Target, the ribonuclease VapC from the Terrabacteria group: MLVLDANVVLPACASDDGFARFSGEPLAAPPLMWSEVMAALHLGLTRRIIDREGAELSLQRLEGCPISTRSPRSLRREAWRIADVLGMGRTYDAEYLALASLLGCRLVTLDGRLRRGADSLGFVIGPEELGR

Starting design, a 78-residue minibinder: MSPEERIRELRAERRALSDEFFRPMYPLAYRMIQAARNPPPPSEDELERMRRLNRAANRVQAPMRAVDREIERVEAGQ

Co-folded model of the target and the binder:
């Protein structure tokens, strides 16, 4: 099982079969992941980073993606604890860490600072570390 | 060359094209998510860089689809 950061989900939505690189693994994310990808896609459209056709295709792929929403009862309290222990200024990264910790699996993220800051946890990886 | 060997070659080519697609797409997506999470919005110079990254990634999509079609053709016994 892998927990995916929104910054990993967004590029996977940008191409056909962009989730194939995670094949063989169940995929999970906290509820906020969907909101973050939606917000980024809409920003990309309104700031003319991506065109409407590209944004609509990415939204369609997000809606059909093989990620299950996971929100265990202790998610928010665990996110608070992790953010406090690691001195994190923002709790949204901590929700991804908390979910991966509670599920006993790895978090995939593009955030190099998060990967280094959570190195002692031992379960945070970049997409380049997947078996490709 | 056997069909199995040809498919292995095509899948290797597909993986290389995927890497070419994600090379610009990853910094773009990271910045889009960051911008959606936090003010202030990207500067005009940064927006133009993001548009260039998107165009670079998009140019790889047709080659990727072409390889996917060839894999399907070989698997169908063509």
């Amino acid at each position: 099982m892998l927990v995916l950061d929104a910054n990993v989900v967004l590029p996977a939505c940008a191409s056909d079969d962009g989730f194939a690189r995670f094949s063989g693994e169940p995929l999970a994310a906290p509820p906020l992941m969907w909101s973050e990808v939606m917000a980024a896609l809409h920003l990309g459209l309104t700031r003319r980073i991506i065109d409407r056709e590209g944004a609509e295709l990415s939204l369609q792929r997000l809606e059909g993606c093989p990620i299950s929403t996971r929100s265990p009862r202790s998610l928010r309290r665990e996110a608070w604890r992790i953010a406090d222990v690691l001195g994190m200024g923002r709790t949204y990264d901590a929700e991804y860490l908390a979910l991966a910790s509670l599920l006993g699996c790895r978090l995939v993220t593009l955030d190099g600072r998060l990967r280094r800051g959570a190195d002692s946890l031992g379960f945070v990886i970049g997409p380049e570390e997947l078996g490709r | 060359m056997s069909p199995e060997e040809r498919i292995r070659e095509l899948r290797a080519e597909r993986r290389a094209l995927s890497d070419e697609f994600f090379r610009p797409m990853y910094p773009l997506a990271y910045r889009m998510i960051q911008a959606a999470r936090n003010p202030p919005p990207p500067s005009e110079d940064e927006l133009e860089r993001m548009r260039r990254l998107n165009r670079a990634a998009n140019r790889v999509q047709a080659p990727m689809r072409a390889v996917d079609r060839e894999i399907e053709r070989v698997e169908a016994g063509q």

The site combined a largely nonpolar surface (target Leu10, Pro11, Ala14, Ala40, Leu43 and Ile49) with an acidic cluster (Asp5, Glu36 and Asp93) and basic side chains at Arg21, Arg47 and Arg48. The binder's first helix covered most of it, while the second met the target around Arg47 to Ile49. All structures and outcomes here came from a prediction model, not from measurement, and real binding may differ.

Each candidate carried one swap in the binder and was compared with the reference, the best design up to that point.

## Candidate 1

Ala29Val came out far behind the starting design in the prediction. Alanine on the first helix had rested against target Leu10 and Pro11, and valine also reached Asn7. However, binder Tyr26 and Tyr30 lost contact with target Pro127 and Leu110, respectively, suggesting that the branched side chain disturbed a close fit.

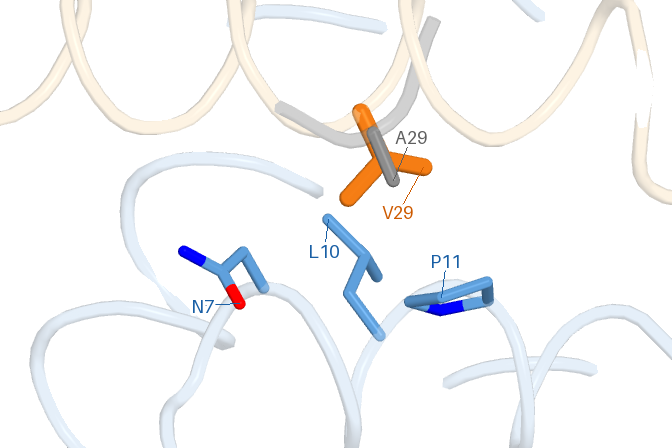
Ala29Val beside target Asn7, Leu10 and Pro11, with the old side chain gray, the new one orange and target residues blue. These views use one predicted model apiece and draw its polar contacts as dashes; only those that persist from model to model count as bonds in the text.

## Candidate 2

With Arg51Glu, the prediction fell far behind the reference. This second-helix arginine had hydrogen-bonded to the backbone of target Arg47 and Arg48 and lain against Arg48 and Ile49. Glutamate made no lasting contact, probably because it cannot donate those bonds and brings negative charge toward backbone carbonyls.

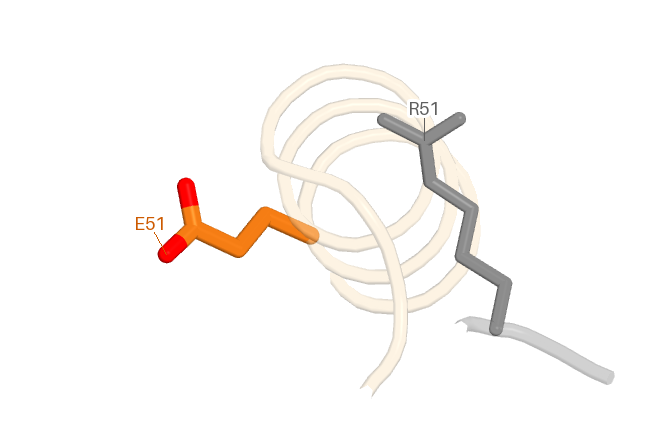
Arg51Glu, with the old binder laid onto the new pose and no target residue near enough to draw.

## Candidate 3

Arg51Gln finished behind in the prediction. Glutamine kept a hydrogen bond to the backbone of target Arg48 but gave up arginine's other contacts. A new backbone bond from binder Pro42 to target Arg47 did not compensate. A neutral amide appeared less disruptive than an acid, yet short of what the long, basic side chain offered.

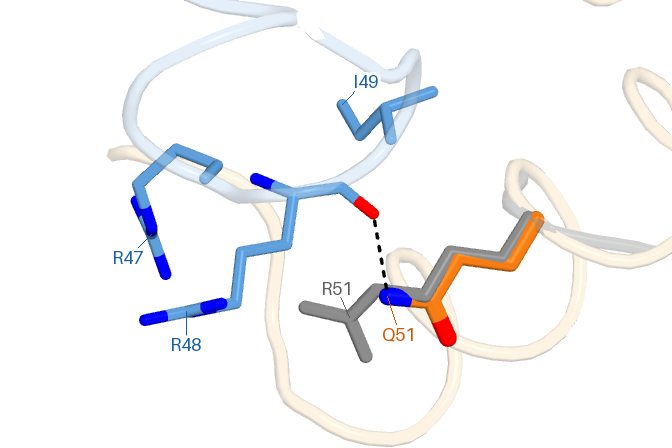
Arg51Gln near target Arg47, Arg48 and Ile49.

## Candidate 4

The prediction placed Met32Phe far behind. Methionine on the first helix had nestled among target Leu10, Ala40 and Ile49, and phenylalanine touched all of these plus Gly44. Despite the added contact, the rigid ring may have fitted this recess less well than a flexible chain.

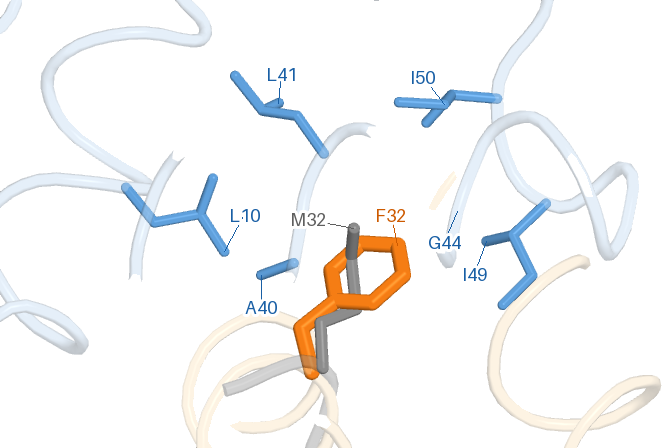
Met32Phe among target Leu10, Ala40, Leu41, Gly44, Ile49 and Ile50.

## Candidate 5

Ala29Asn trailed the reference in the prediction. Asparagine retained alanine's contacts with target Leu10 and Pro11, and binder Tyr30 gained one with Asn7, but Tyr26 again left Pro127. As with valine, the likely problem was extra bulk, here joined by a polar group on a nonpolar surface.

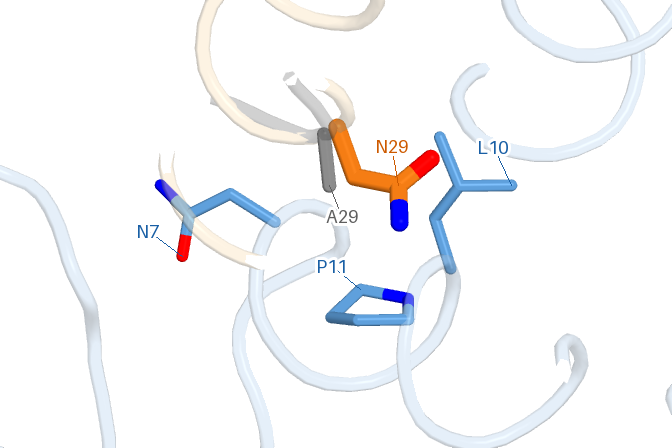
Ala29Asn beside target Asn7, Leu10 and Pro11.

## Candidate 6

Met25Ala came out ahead in the prediction and became the reference. Methionine on the first helix had lain on target Pro11 and Ala14, whereas alanine only grazed Pro11. Binder Phe22 now reached target Ala12, and Gln61 hydrogen-bonded to the backbone of Ala14, so removing bulk plausibly let both helices settle closer.

The salt bridge from binder Asp19 to target Arg132 disappeared, as it had in the first four candidates, making its loss a poor explanation for their results.

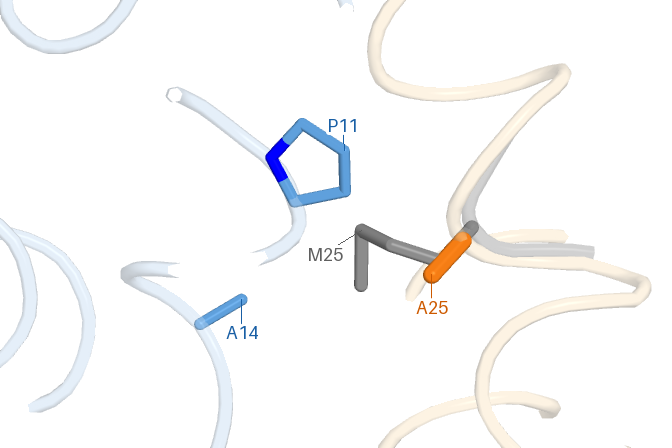
Met25Ala next to target Pro11 and Ala14.

## Candidate 7

Met32Glu landed far behind the new reference in the prediction. The model could not place this binder reliably, so its contacts were uncertain. Burying a charge where methionine had met target Leu10, Ala40 and Ile49 would be expected to be costly.

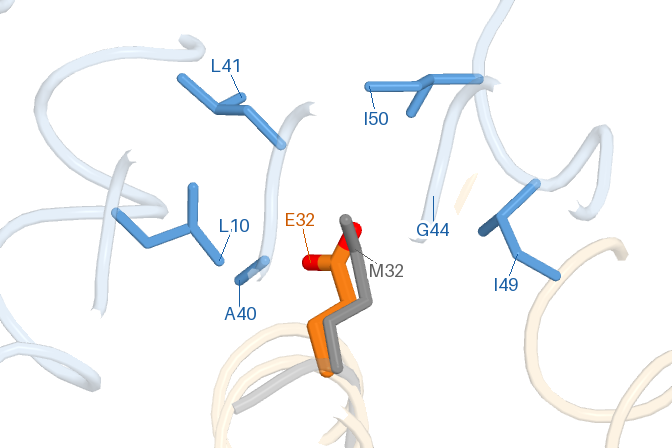
Met32Glu with target Leu10, Ala40, Leu41, Gly44, Ile49 and Ile50.

## Candidate 8

Phe21Leu left the prediction about level. The ring on the first helix had covered target Ala14 and Ser15, while leucine touched only Ala14. A smaller nonpolar side chain seemed sufficient, but the reference kept phenylalanine.

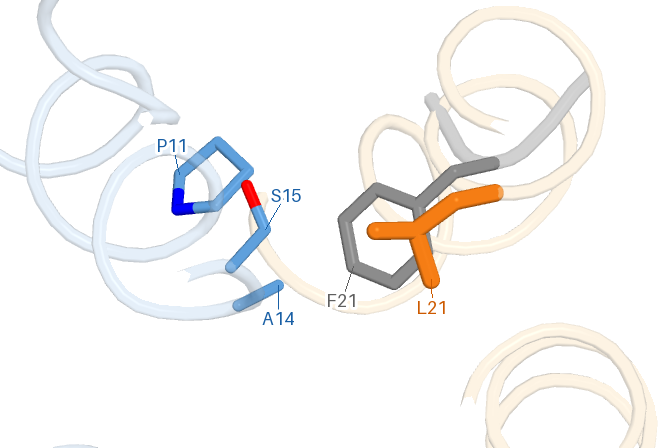
Phe21Leu near target Pro11, Ala14 and Ser15.

## Candidate 9

For Phe22Tyr, the prediction was essentially unchanged. Tyrosine kept the ring's contacts with target Pro11 and Arg21, left Ala12 and hydrogen-bonded to Ser15. Binder Ser18 and Arg65 gained polar links to target Asp17 and Asp16, respectively, while Met32 lost Ile49. Gains and losses may have cancelled, and phenylalanine stayed.

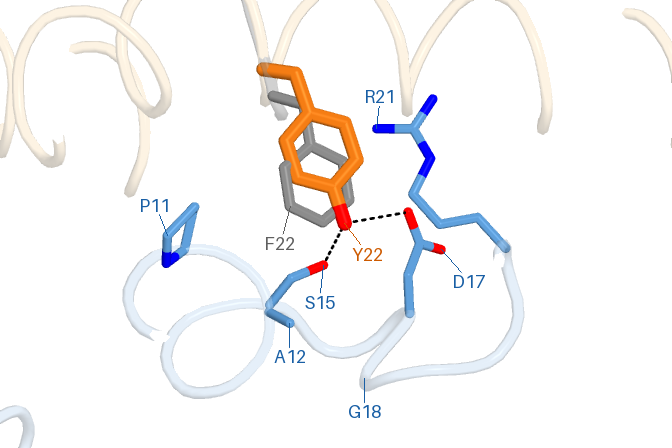
Phe22Tyr among target Pro11, Ala12, Ser15, Asp17, Gly18 and Arg21.

## Candidate 10

Ala35Leu put the design far behind in the prediction. Both side chains touched target Leu43 from the first helix, but with leucine, binder Met32 lost target Ile49. The larger group may have wedged this end of the helix outward. The Asp19 salt bridge returned without rescuing the design.

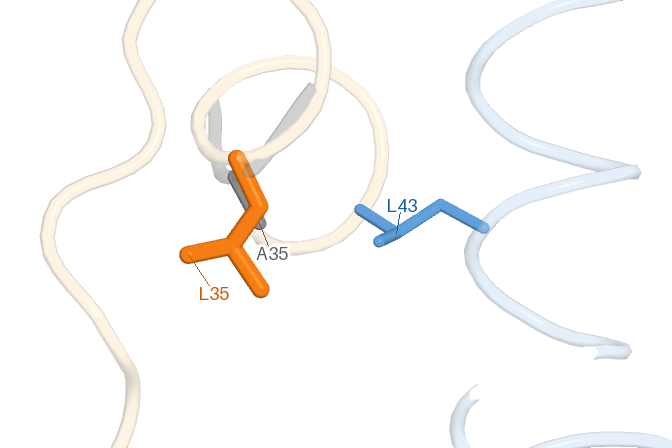
Ala35Leu against target Leu43.

## Candidate 11

Tyr26Asp moved ahead in the prediction and was carried forward with Met25Ala. Tyrosine on the first helix had spanned target Pro11, Leu110 and Pro127. Aspartate kept only Leu110 of these but formed a salt bridge with target Arg21, and binder Phe22 gained contact with Gly18. Pairing with the arginine's charge apparently outweighed the lost aromatic surface.

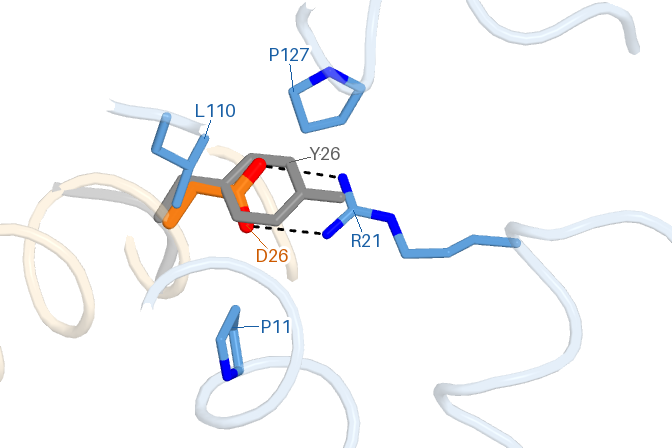
Tyr26Asp with target Pro11, Arg21, Leu110 and Pro127.

## Candidate 12

Phe21Glu dropped far behind the updated reference in the prediction. Glutamate hydrogen-bonded to target Ser15 but no longer covered Ala14. Farther away, binder Met32, Ala35 and Leu47 lost contact with target Ile49, Leu43 and Arg47, respectively. Since leucine had been tolerated, nonpolar cover of Ala14 probably mattered more than a bond to Ser15.

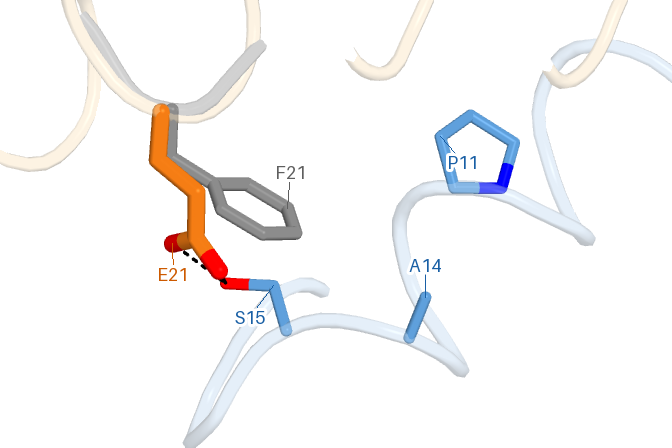
Phe21Glu near target Pro11, Ala14 and Ser15.

## Candidate 13

Gln61His drew roughly even in the prediction and was not retained. On the second helix, glutamine's hydrogen bond to the backbone of target Ala14 gave way to a histidine contact with Ser15. That bond therefore seemed replaceable.

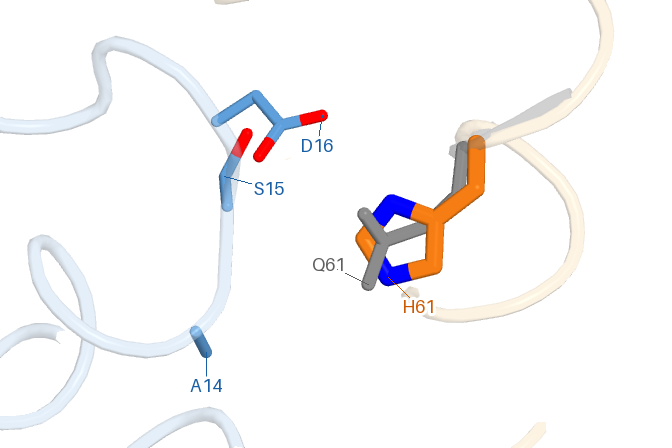
Gln61His beside target Ala14, Ser15 and Asp16.

## Candidate 14

Arg37Asn made little difference to the prediction. At the end of the first helix, arginine had formed salt bridges with target Asp5, Glu36 and Asp93, plus a backbone hydrogen bond to Arg90. Asparagine bonded only to Glu36, which binder Ile33 now also touched. The contacts did not explain why so large a loss was tolerated. Arginine remained in the reference.

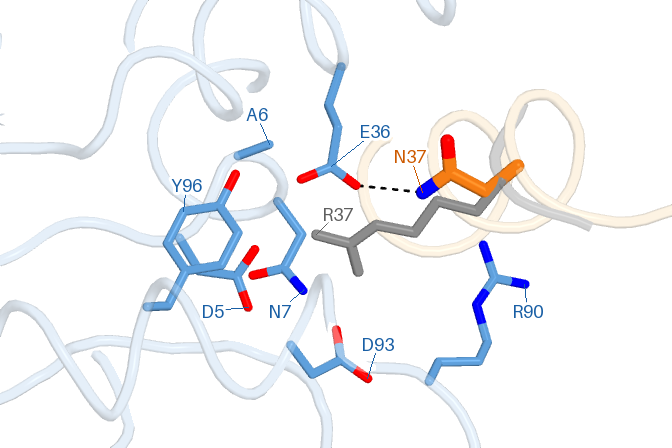
Arg37Asn with target Asp5, Ala6, Asn7, Glu36, Arg90, Asp93 and Tyr96.

## Candidate 15

The prediction had Arg51Lys about level with the reference, which kept arginine. Lysine still lay against target Arg48 but made neither of the backbone hydrogen bonds, and binder Met32 and Ala35 lost target Ile49 and Leu43. Together with the glutamate and glutamine results, this suggested that a long, positive side chain mattered more than those particular bonds.

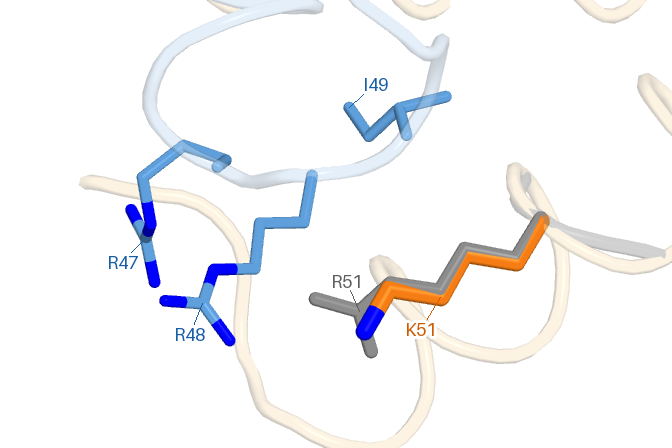
Arg51Lys near target Arg47, Arg48 and Ile49.

## Candidate 16

Ala25Glu ended far behind in the prediction. Alanine had just brushed target Pro11, and glutamate found no stable partner. The binder shifted, with Asp26 losing target Arg21 and Leu110 while Ser18 and Asp19 engaged Arg21 instead. A larger, charged group probably could not fit the close approach that alanine allowed.

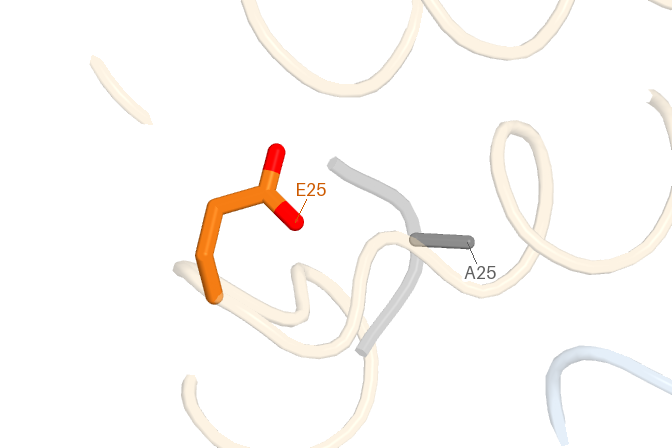
Ala25Glu, with the old binder laid onto the new pose and no target residue within drawing range.

## Resulting design

The best design was candidate 11, carrying Met25Ala + Tyr26Asp. It came out far ahead of the start in the prediction, with a confidently modelled interface.

Its sequence: MSPEERIRELRAERRALSDEFFRPADPLAYRMIQAARNPPPPSEDELERMRRLNRAANRVQAPMRAVDREIERVEAGQ

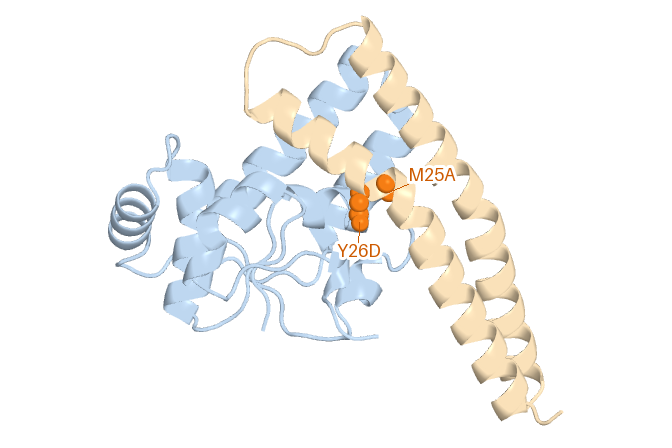
The whole final complex, with the target pale blue, the binder pale orange and the side chains that differ from the start as orange spheres.

## What the predictions favored

The predictions favored a first helix lying close to the target, with alanine at binder positions 25, 29 and 35, facing target Pro11, Leu10 and Leu43. Every larger residue tried there fared worse. Position 32 suited flexible, nonpolar methionine among target Leu10, Ala40 and Ile49. Position 21 accepted phenylalanine or leucine over target Ala14, and position 22 accepted phenylalanine or tyrosine against Pro11 and Arg21.

Charge was favored at particular places: aspartate at binder position 26, paired with target Arg21, and arginine or lysine at 51, beside target Arg48. Positions 37 and 61 tolerated the polar replacements tried. Binder Tyr30, Ile33, Ala36, Leu47, Met50 and Asn54 also formed part of the interface, but their preferences went untested.

The changes to avoid, according to the predictions, were added bulk at the alanine positions, a phenyl ring at 32, loss of the positive charge at 51, and glutamate at 21, 25 or 32.